The target is the Hypervirulence associated protein TUDOR domain-containing protein from Gammaproteobacteria.

Target sequence: MEFKKGDVVTWKSQAAGSWKTKTGTVISVLSAKGKPDRYVVEVPPPSGSKAKPKKYFPRTSALKKVEQDA

Starting nanobody sequence: EVQLVESGGGVVQPGGSLRLSCAASGFTASGYLMYWYRQAAGIERELIASITSSGRRYYVKSVKGRFTISRDNSENTMYLQMNSLRAEDTGLYYCATHSTFNEDQVNFDHWGQGTLVTVSS

Here is the predicted structure of the unmutated complex.
Amino acid sequence: MEFKKGDVVTWKSQAAGSWKTKTGTVISVLSAKGKPDRYVVEVPPPSGSKAKPKKYFPRTSALKKVEQDA
Amino acid sequence: EVQLVESGGGVVQPGGSLRLSCAASGFTASGYLMYWYRQAAGIERELIASITSSGRRYYVKSVKGRFTISRDNSENTMYLQMNSLRAEDTGLYYCATHSTFNEDQVNFDHWGQGTLVTVSS
Repeated sequence: MEFKKGDVVTWKSQAAGSWKTKTGTVISVLSAKGKPDRYVVEVPPPSGSKAKPKKYFPRTSALKKVEQDA
Repeated sequence: EVQLVESGGGVVQPGGSLRLSCAASGFTASGYLMYWYRQAAGIERELIASITSSGRRYYVKSVKGRFTISRDNSENTMYLQMNSLRAEDTGLYYCATHSTFNEDQVNFDHWGQGTLVTVSS
């Protein structure tokens, strides 16, 4: 399970006492010795919003590439 | 109250070394994912290294092999050892953490004030 910058990924994120599905774009790849890479994912604001995109550092095991069947 | 205080920045020549410190208070840093970010002029802050509660160390490609993140749990302090510094490493360096133990989210920011690193060419 490897991703690269520009990949669109999705995961379930826990916030405010509930699970939410988030979808975003990989913008950074971090590596660790002997472990899978981990990714910074940028999620755009809702359409029409003036808010800045938010960044996340989700566990790699939670990520799925949008172009793949689950 | 969660506080993070960076120190150890300065002016160095290319090829030089610096060790940054991030002193944490108001929480036990060993239980949390901790981060180093840097910000060059005109650029958004960039995550460059992270250390997890289990001690896993993550680096972006541009610093891997030159920078080492570490943590001293007895001093509640995280470090960034920066070797082989280059002009492009110039910037304001911040440490950051989440207020909760949740590795798949970034909570709203607990950041330090930053410590300036200048690598003069």

Structures and outcomes alike are computed rather than measured, so read every effect on binding as a prediction.

## Mutant 1: L33D and Y58L

The binder substitutions L33D in CDR1 and Y58L in CDR2 are predicted to weaken binding. In the starting design, our first reference, L33 rests against target F57, while Y58 lies against target L30, A32 and R38. The mutant cannot be placed reliably, so its contacts are unknown. A charge beside a phenyl ring and the loss of a broad aromatic side chain could each be costly. The reference stays.

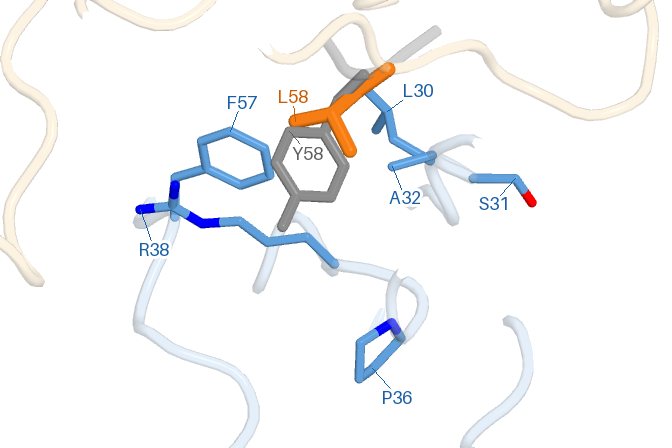
Y58L near target L30, A32, R38 and F57, with the old side chain in gray, the new one in orange and target residues in blue. In every panel, a dashed line is a polar contact in that particular model; some don't hold up in repeat predictions, and the text doesn't count them.

## Mutant 2: F101Y and N102D

Together, F101Y and N102D in CDR3 are predicted to strengthen binding greatly. Binder F101 has no stable contact, and N102 only grazes target Q14. Afterward, Y101 forms a backbone hydrogen bond with target A16, and D102 meets target A15 and makes a salt bridge with target K22. Binder E103 also settles against target Q14, bonding backbone to backbone. The new charge may help seat the loop, although neither substitution is tested alone. This mutant becomes the reference.

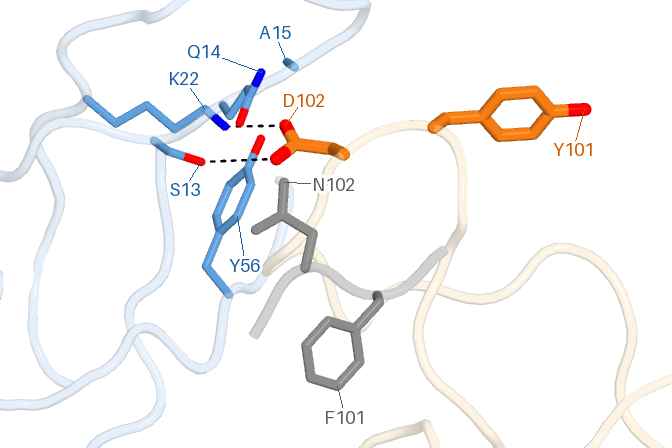
F101Y and N102D near target Q14, A15 and K22, with the old binder superimposed on the new pose.

## Mutant 3: Q105T

Q105T in CDR3 is predicted to weaken binding. Both glutamine and threonine touch target Y56, but binder Y101 loses its bond to target A16, and D102 parts from target A15 and K22. Threonine branches close to the backbone and may shift the neighboring stretch of loop. The reference is unchanged.

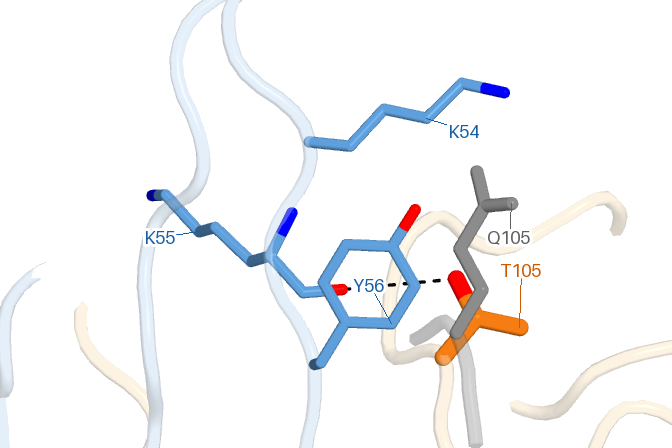
Q105T beside target K54, K55 and Y56.

## Mutant 4: R57Y and E103D

Pairing R57Y in CDR2 with E103D in CDR3 is predicted to weaken binding sharply. Binder R57 only brushes target S31, A32 and K33, whereas E103 lies against target Q14 and hydrogen-bonds to its backbone. Aspartate may be too short to do the same, but without a dependable model of this complex, the tyrosine cannot be excluded as the cause. Neither is kept.

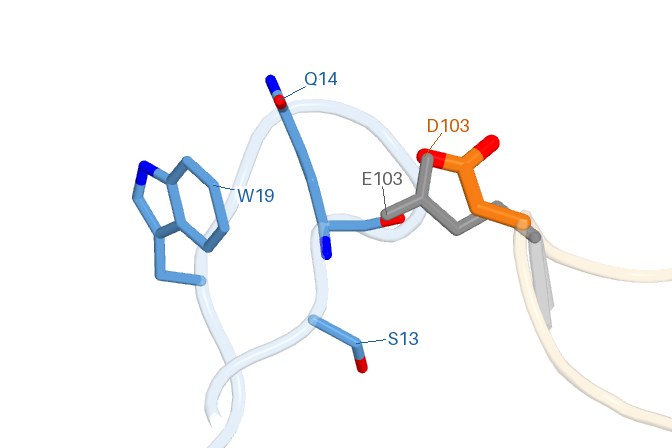
E103D with target S13, Q14 and W19.

## Mutant 5: E103D and V106W

With E103D and V106W in CDR3, binding is predicted to weaken greatly. Binder V106 sits against target K55, Y56 and F57 and shares a backbone hydrogen bond with that lysine. Neither D103 nor W106 holds a steady contact, and the links from binder E44, Y101 and D104 to target K55, A16 and S13, respectively, disappear. Tryptophan may be too bulky, though the shortened acid could also contribute. The reference stands.

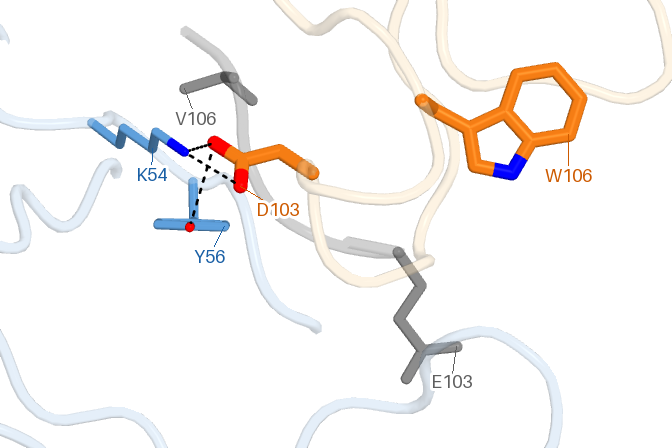
E103D and V106W with target K54 and Y56, the old binder overlaid on the new pose.

## Mutant 6: Y59N and E103N

Y59N in CDR2 and E103N in CDR3 are predicted to weaken binding severely. In the reference, binder Y59 pairs its backbone with that of target S31, and E103 engages target Q14. The substitutions remove an aromatic ring and a negative charge, but the mutant's placement is too uncertain to show which matters. Both are discarded.

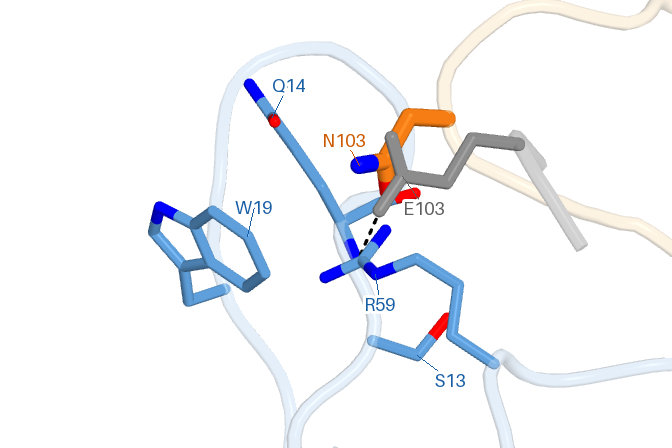
E103N with target S13, Q14, W19 and R59.

## Mutant 7: Q105T and V106L

Combining Q105T with V106L in CDR3 is predicted to strengthen binding. T105 still touches target Y56, while L106 keeps the contacts of valine and also reaches target V40. The gain comes despite the loss of the backbone bonds from binder Y101 and E103 and of the salt bridge from D102 to target K22.

Because Q105T alone is unfavorable in mutant 3, the credit goes to leucine, whose longer nonpolar side chain probably fills the site better. Both substitutions enter the new reference.

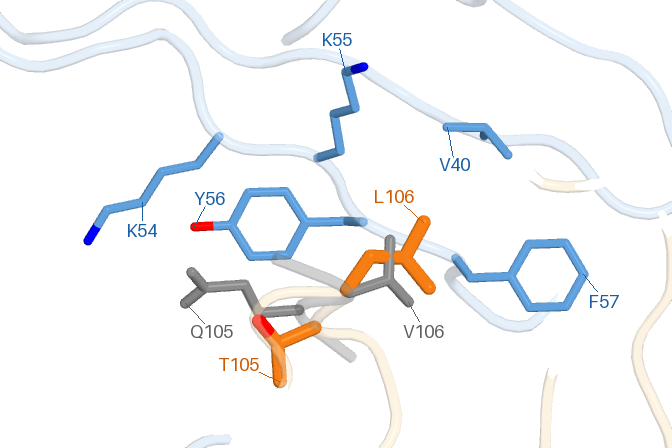
Q105T and V106L against target V40, K55, Y56 and F57.

## Mutant 8: Y59D and N107L

Y59D in CDR2, together with N107L in CDR3, is predicted to weaken binding greatly. D59 preserves the backbone bond to target S31, but binder K64 loses contact with that serine, and L107 lacks the faint contact of asparagine with target K55. These small changes do not readily explain so large an effect. The reference is retained.

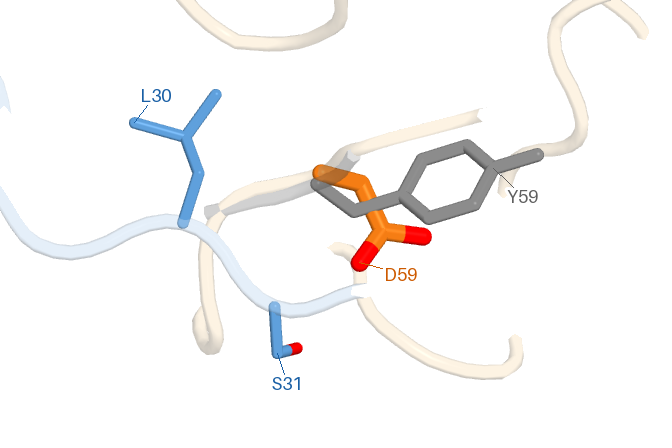
Y59D beside target L30 and S31.

## Mutant 9: R56D

R56D in CDR2 is predicted to leave binding essentially unchanged. Binder R56 lies against target A32 and K35, putting like charges close together. Aspartate forms a salt bridge with the lysine but gives up the alanine. The lost packing, or the cost of removing water from the charges, may offset the attraction. The reference keeps arginine.

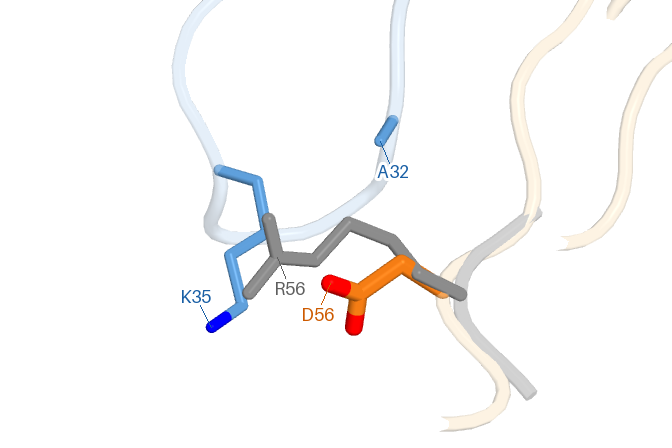
R56D beside target A32 and K35.

## Mutant 10: H98N

H98N in CDR3 is predicted to strengthen binding. Neither residue makes a lasting contact with the target, and binder T105 eases away from target Y56, so the contacts do not explain the gain. An effect on the shape of the loop is one possibility. This mutant becomes the reference.

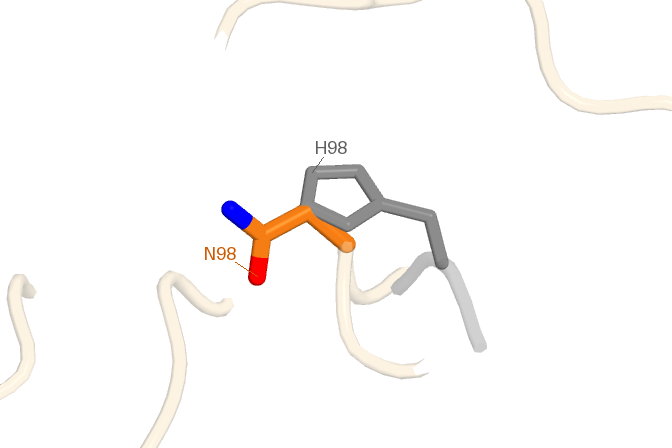
H98N, with no target residue near enough to be drawn.

## Mutant 11: R56D and D104S

When R56D in CDR2 is joined by D104S in CDR3, binding is predicted to weaken. D56 again pairs with target K35. Binder D104 hydrogen-bonds to target W11 and S13 and touches target P58, whereas serine keeps only the backbone bond to target F57. Binder T105 regains target Y56, but D102 leaves target A15. Since R56D is neutral in the previous reference, the loss of the carboxylate at 104 is the likelier cause. Neither is adopted.

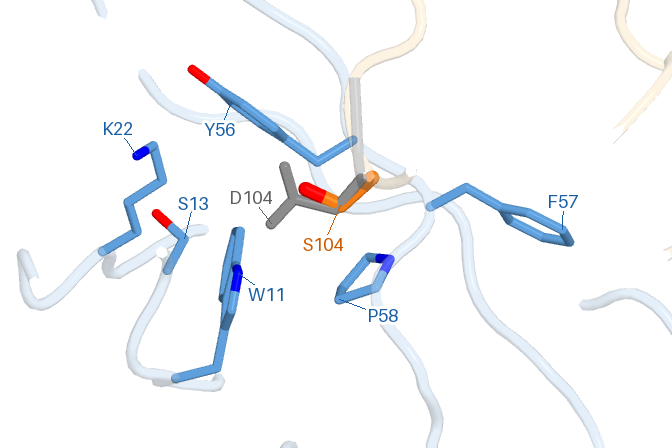
D104S among target W11, S13, F57 and P58.

## Mutant 12: R56K and L106I

R56K in CDR2 and L106I in CDR3 are predicted to weaken binding. K56 stays against target K35 but loses target A32, while I106 meets the same partners as leucine. Binder Y58 separates from target F57, although T105 and N107 gain packing with target Y56 and K55. Isoleucine's branching may fit less well, but these mixed changes identify no clear cause. The reference holds.

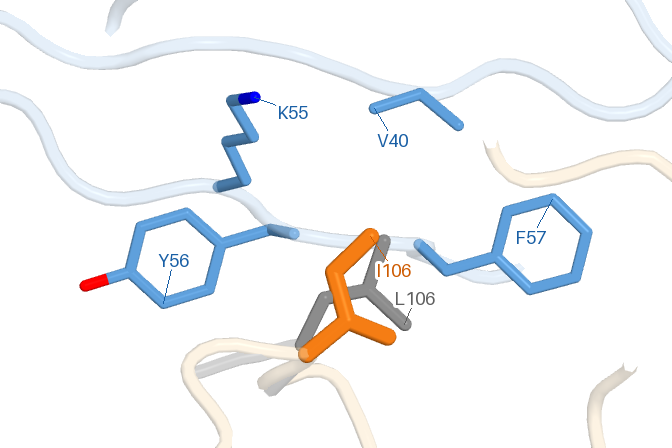
L106I against target V40, K55, Y56 and F57.

## Mutant 13: R57T and T105I

R57T in CDR2 with T105I in CDR3 is predicted to weaken binding sharply. Binder position 57 remains at the fringe, near target S31 and A32, and I105 packs more closely with target Y56. Binder D102 recovers its salt bridge to target K22, while R56 loses target A32. The contacts do not account for the large decline, and both substitutions are dropped.

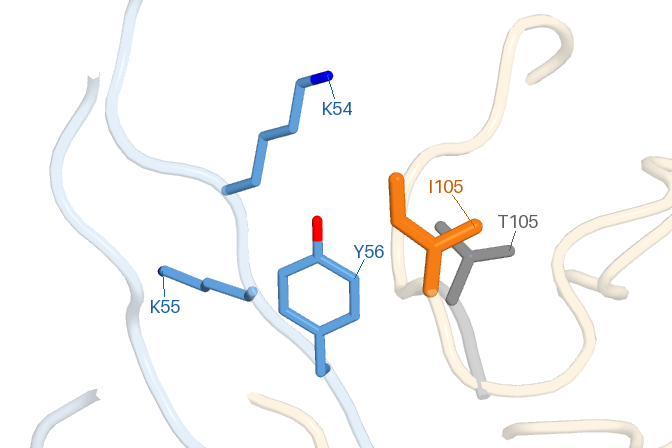
T105I beside target K54, K55 and Y56.

## Mutant 14: R56V and L106Y

Introducing R56V in CDR2 and L106Y in CDR3 is predicted to weaken binding greatly. V56 retains only target K35, and Y106 keeps leucine's partners except target F57. Binder N107 lets go of target K54 and K55, and D102 of target A15. New contacts from binder Y58 and K64 to target S31 apparently fail to compensate. The larger ring may displace CDR3, though valine could share the blame. The reference stays.

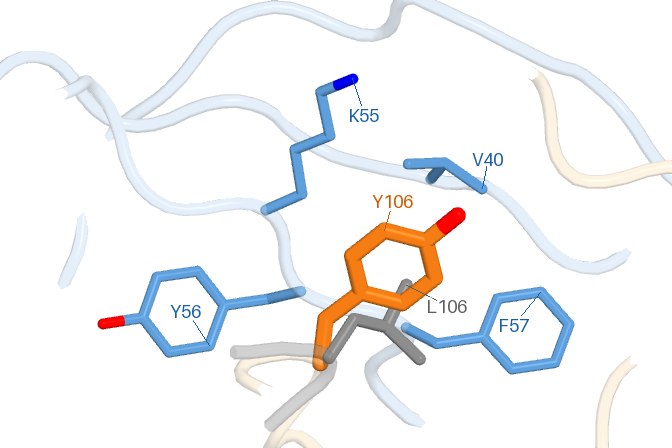
L106Y with target V40, K55, Y56 and F57.

## Mutant 15: R57K and L106R

R57K in CDR2 and L106R in CDR3 are predicted to weaken binding severely. K57, like arginine, only skims the target. R106 has none of leucine's steady contacts, and binder D104 loses its hydrogen bonds to target W11, S13 and F57. A positive charge probably suits this nonpolar site poorly, especially beside target K55, although its effect is not isolated. Neither is kept.

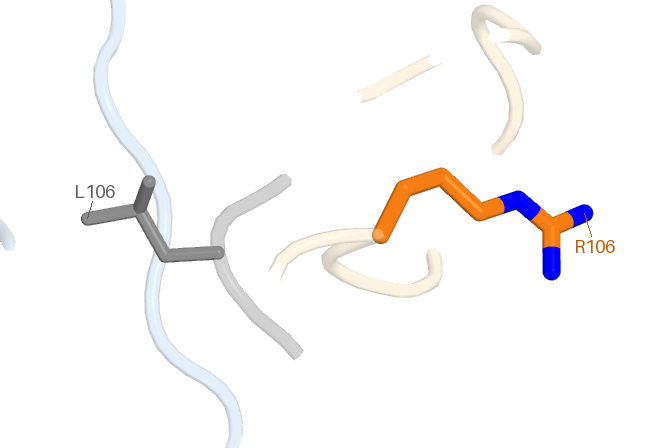
L106R, with the old binder superimposed on the new pose and no target residue close enough to show.

## Mutant 16: R56E

R56E in CDR2 makes no appreciable difference to predicted binding. Glutamate forms a salt bridge with target K35 but loses target A32, and binder Y58 slips off target F57. As with aspartate, better charge pairing seems to be traded against packing. Arginine remains in the reference.

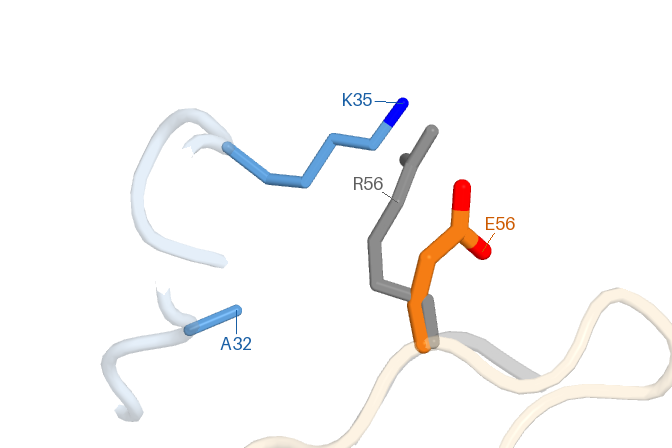
R56E beside target A32 and K35.

## Mutant 17: T105P and N107R

The CDR3 pair T105P and N107R is predicted to weaken binding greatly. P105 rests more fully on target Y56, but R107 loses asparagine's contact with target K54 and its hydrogen bond to the target K55 backbone. Binder D102 also leaves target A15, and D104 releases target W11 and S13. Proline may distort the loop, or the lysines may repel arginine. The reference is unchanged.

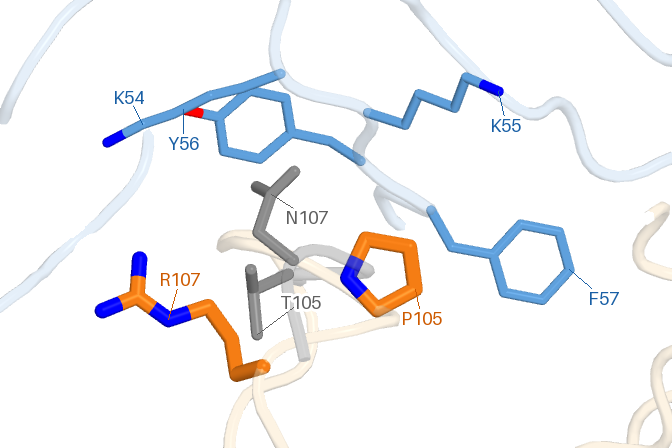
T105P and N107R with target K54, K55, Y56 and F57.

## Mutant 18: E103G and L106V

With E103G and L106V in CDR3, binding is predicted to weaken sharply. In the reference, E103 forms a salt bridge with target R59, whereas glycine merely grazes target Q14. V106 no longer reaches target V40 or F57, and binder D102 loses target A15. Lost charge, added flexibility and reduced packing may all contribute. Both substitutions are set aside.

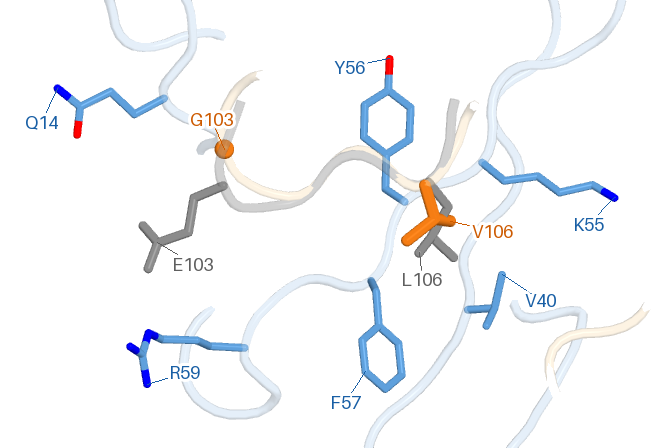
E103G and L106V with target Q14, V40, F57 and R59.

## The resulting design

The best design is mutant 10, which carries H98N, F101Y, N102D, Q105T and V106L, all in CDR3. It is predicted to bind far more strongly than the starting nanobody, and its interface is modeled with confidence.

Final sequence: EVQLVESGGGVVQPGGSLRLSCAASGFTASGYLMYWYRQAAGIERELIASITSSGRRYYVKSVKGRFTISRDNSENTMYLQMNSLRAEDTGLYYCATNSTYDEDTLNFDHWGQGTLVTVSS

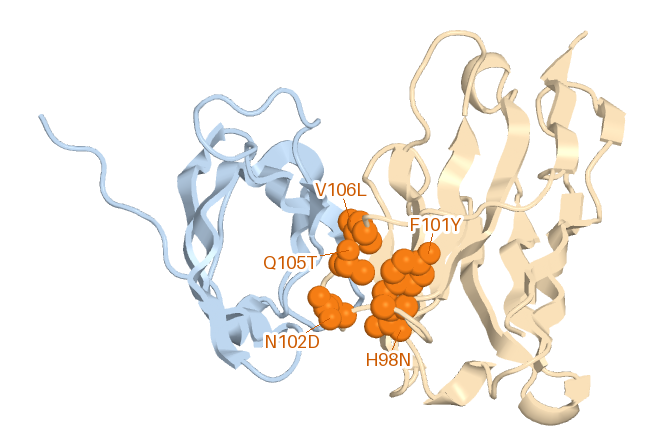
The final complex, with the target in pale blue, the binder in pale orange and the side chains that differ from the start as orange spheres.

## What the target wants from a binder

The predictions favor a CDR3 that follows the target from K54 to R59, joining backbone hydrogen bonds to well-fitted side chains. At binder position 106 they favor leucine, which reaches target V40, K55, Y56 and F57. Around it, they favor aspartate at 104 for target W11 and S13, glutamate at 103 for target R59, and asparagine at 107 for the target K55 backbone, although these positions are varied only alongside others. Binder Y101 and D102 are favored as a pair, and N98 helps without a steady target contact.

Outside CDR3, binder Y35, L47, S50, Y58 and V60 cover the nonpolar surface formed by target L30 and F57. Binder Y59 bonds to the backbone of target S31, and binder E44 pairs with target K55.

The predictions argue against bulky aromatic or positive residues at binder 106, against shortening 103 or removing the acid at 104, and, more tentatively, against placing a charge beside target F57. An acid at binder 56 brings no predicted gain, so a new salt bridge should be weighed against the packing it displaces.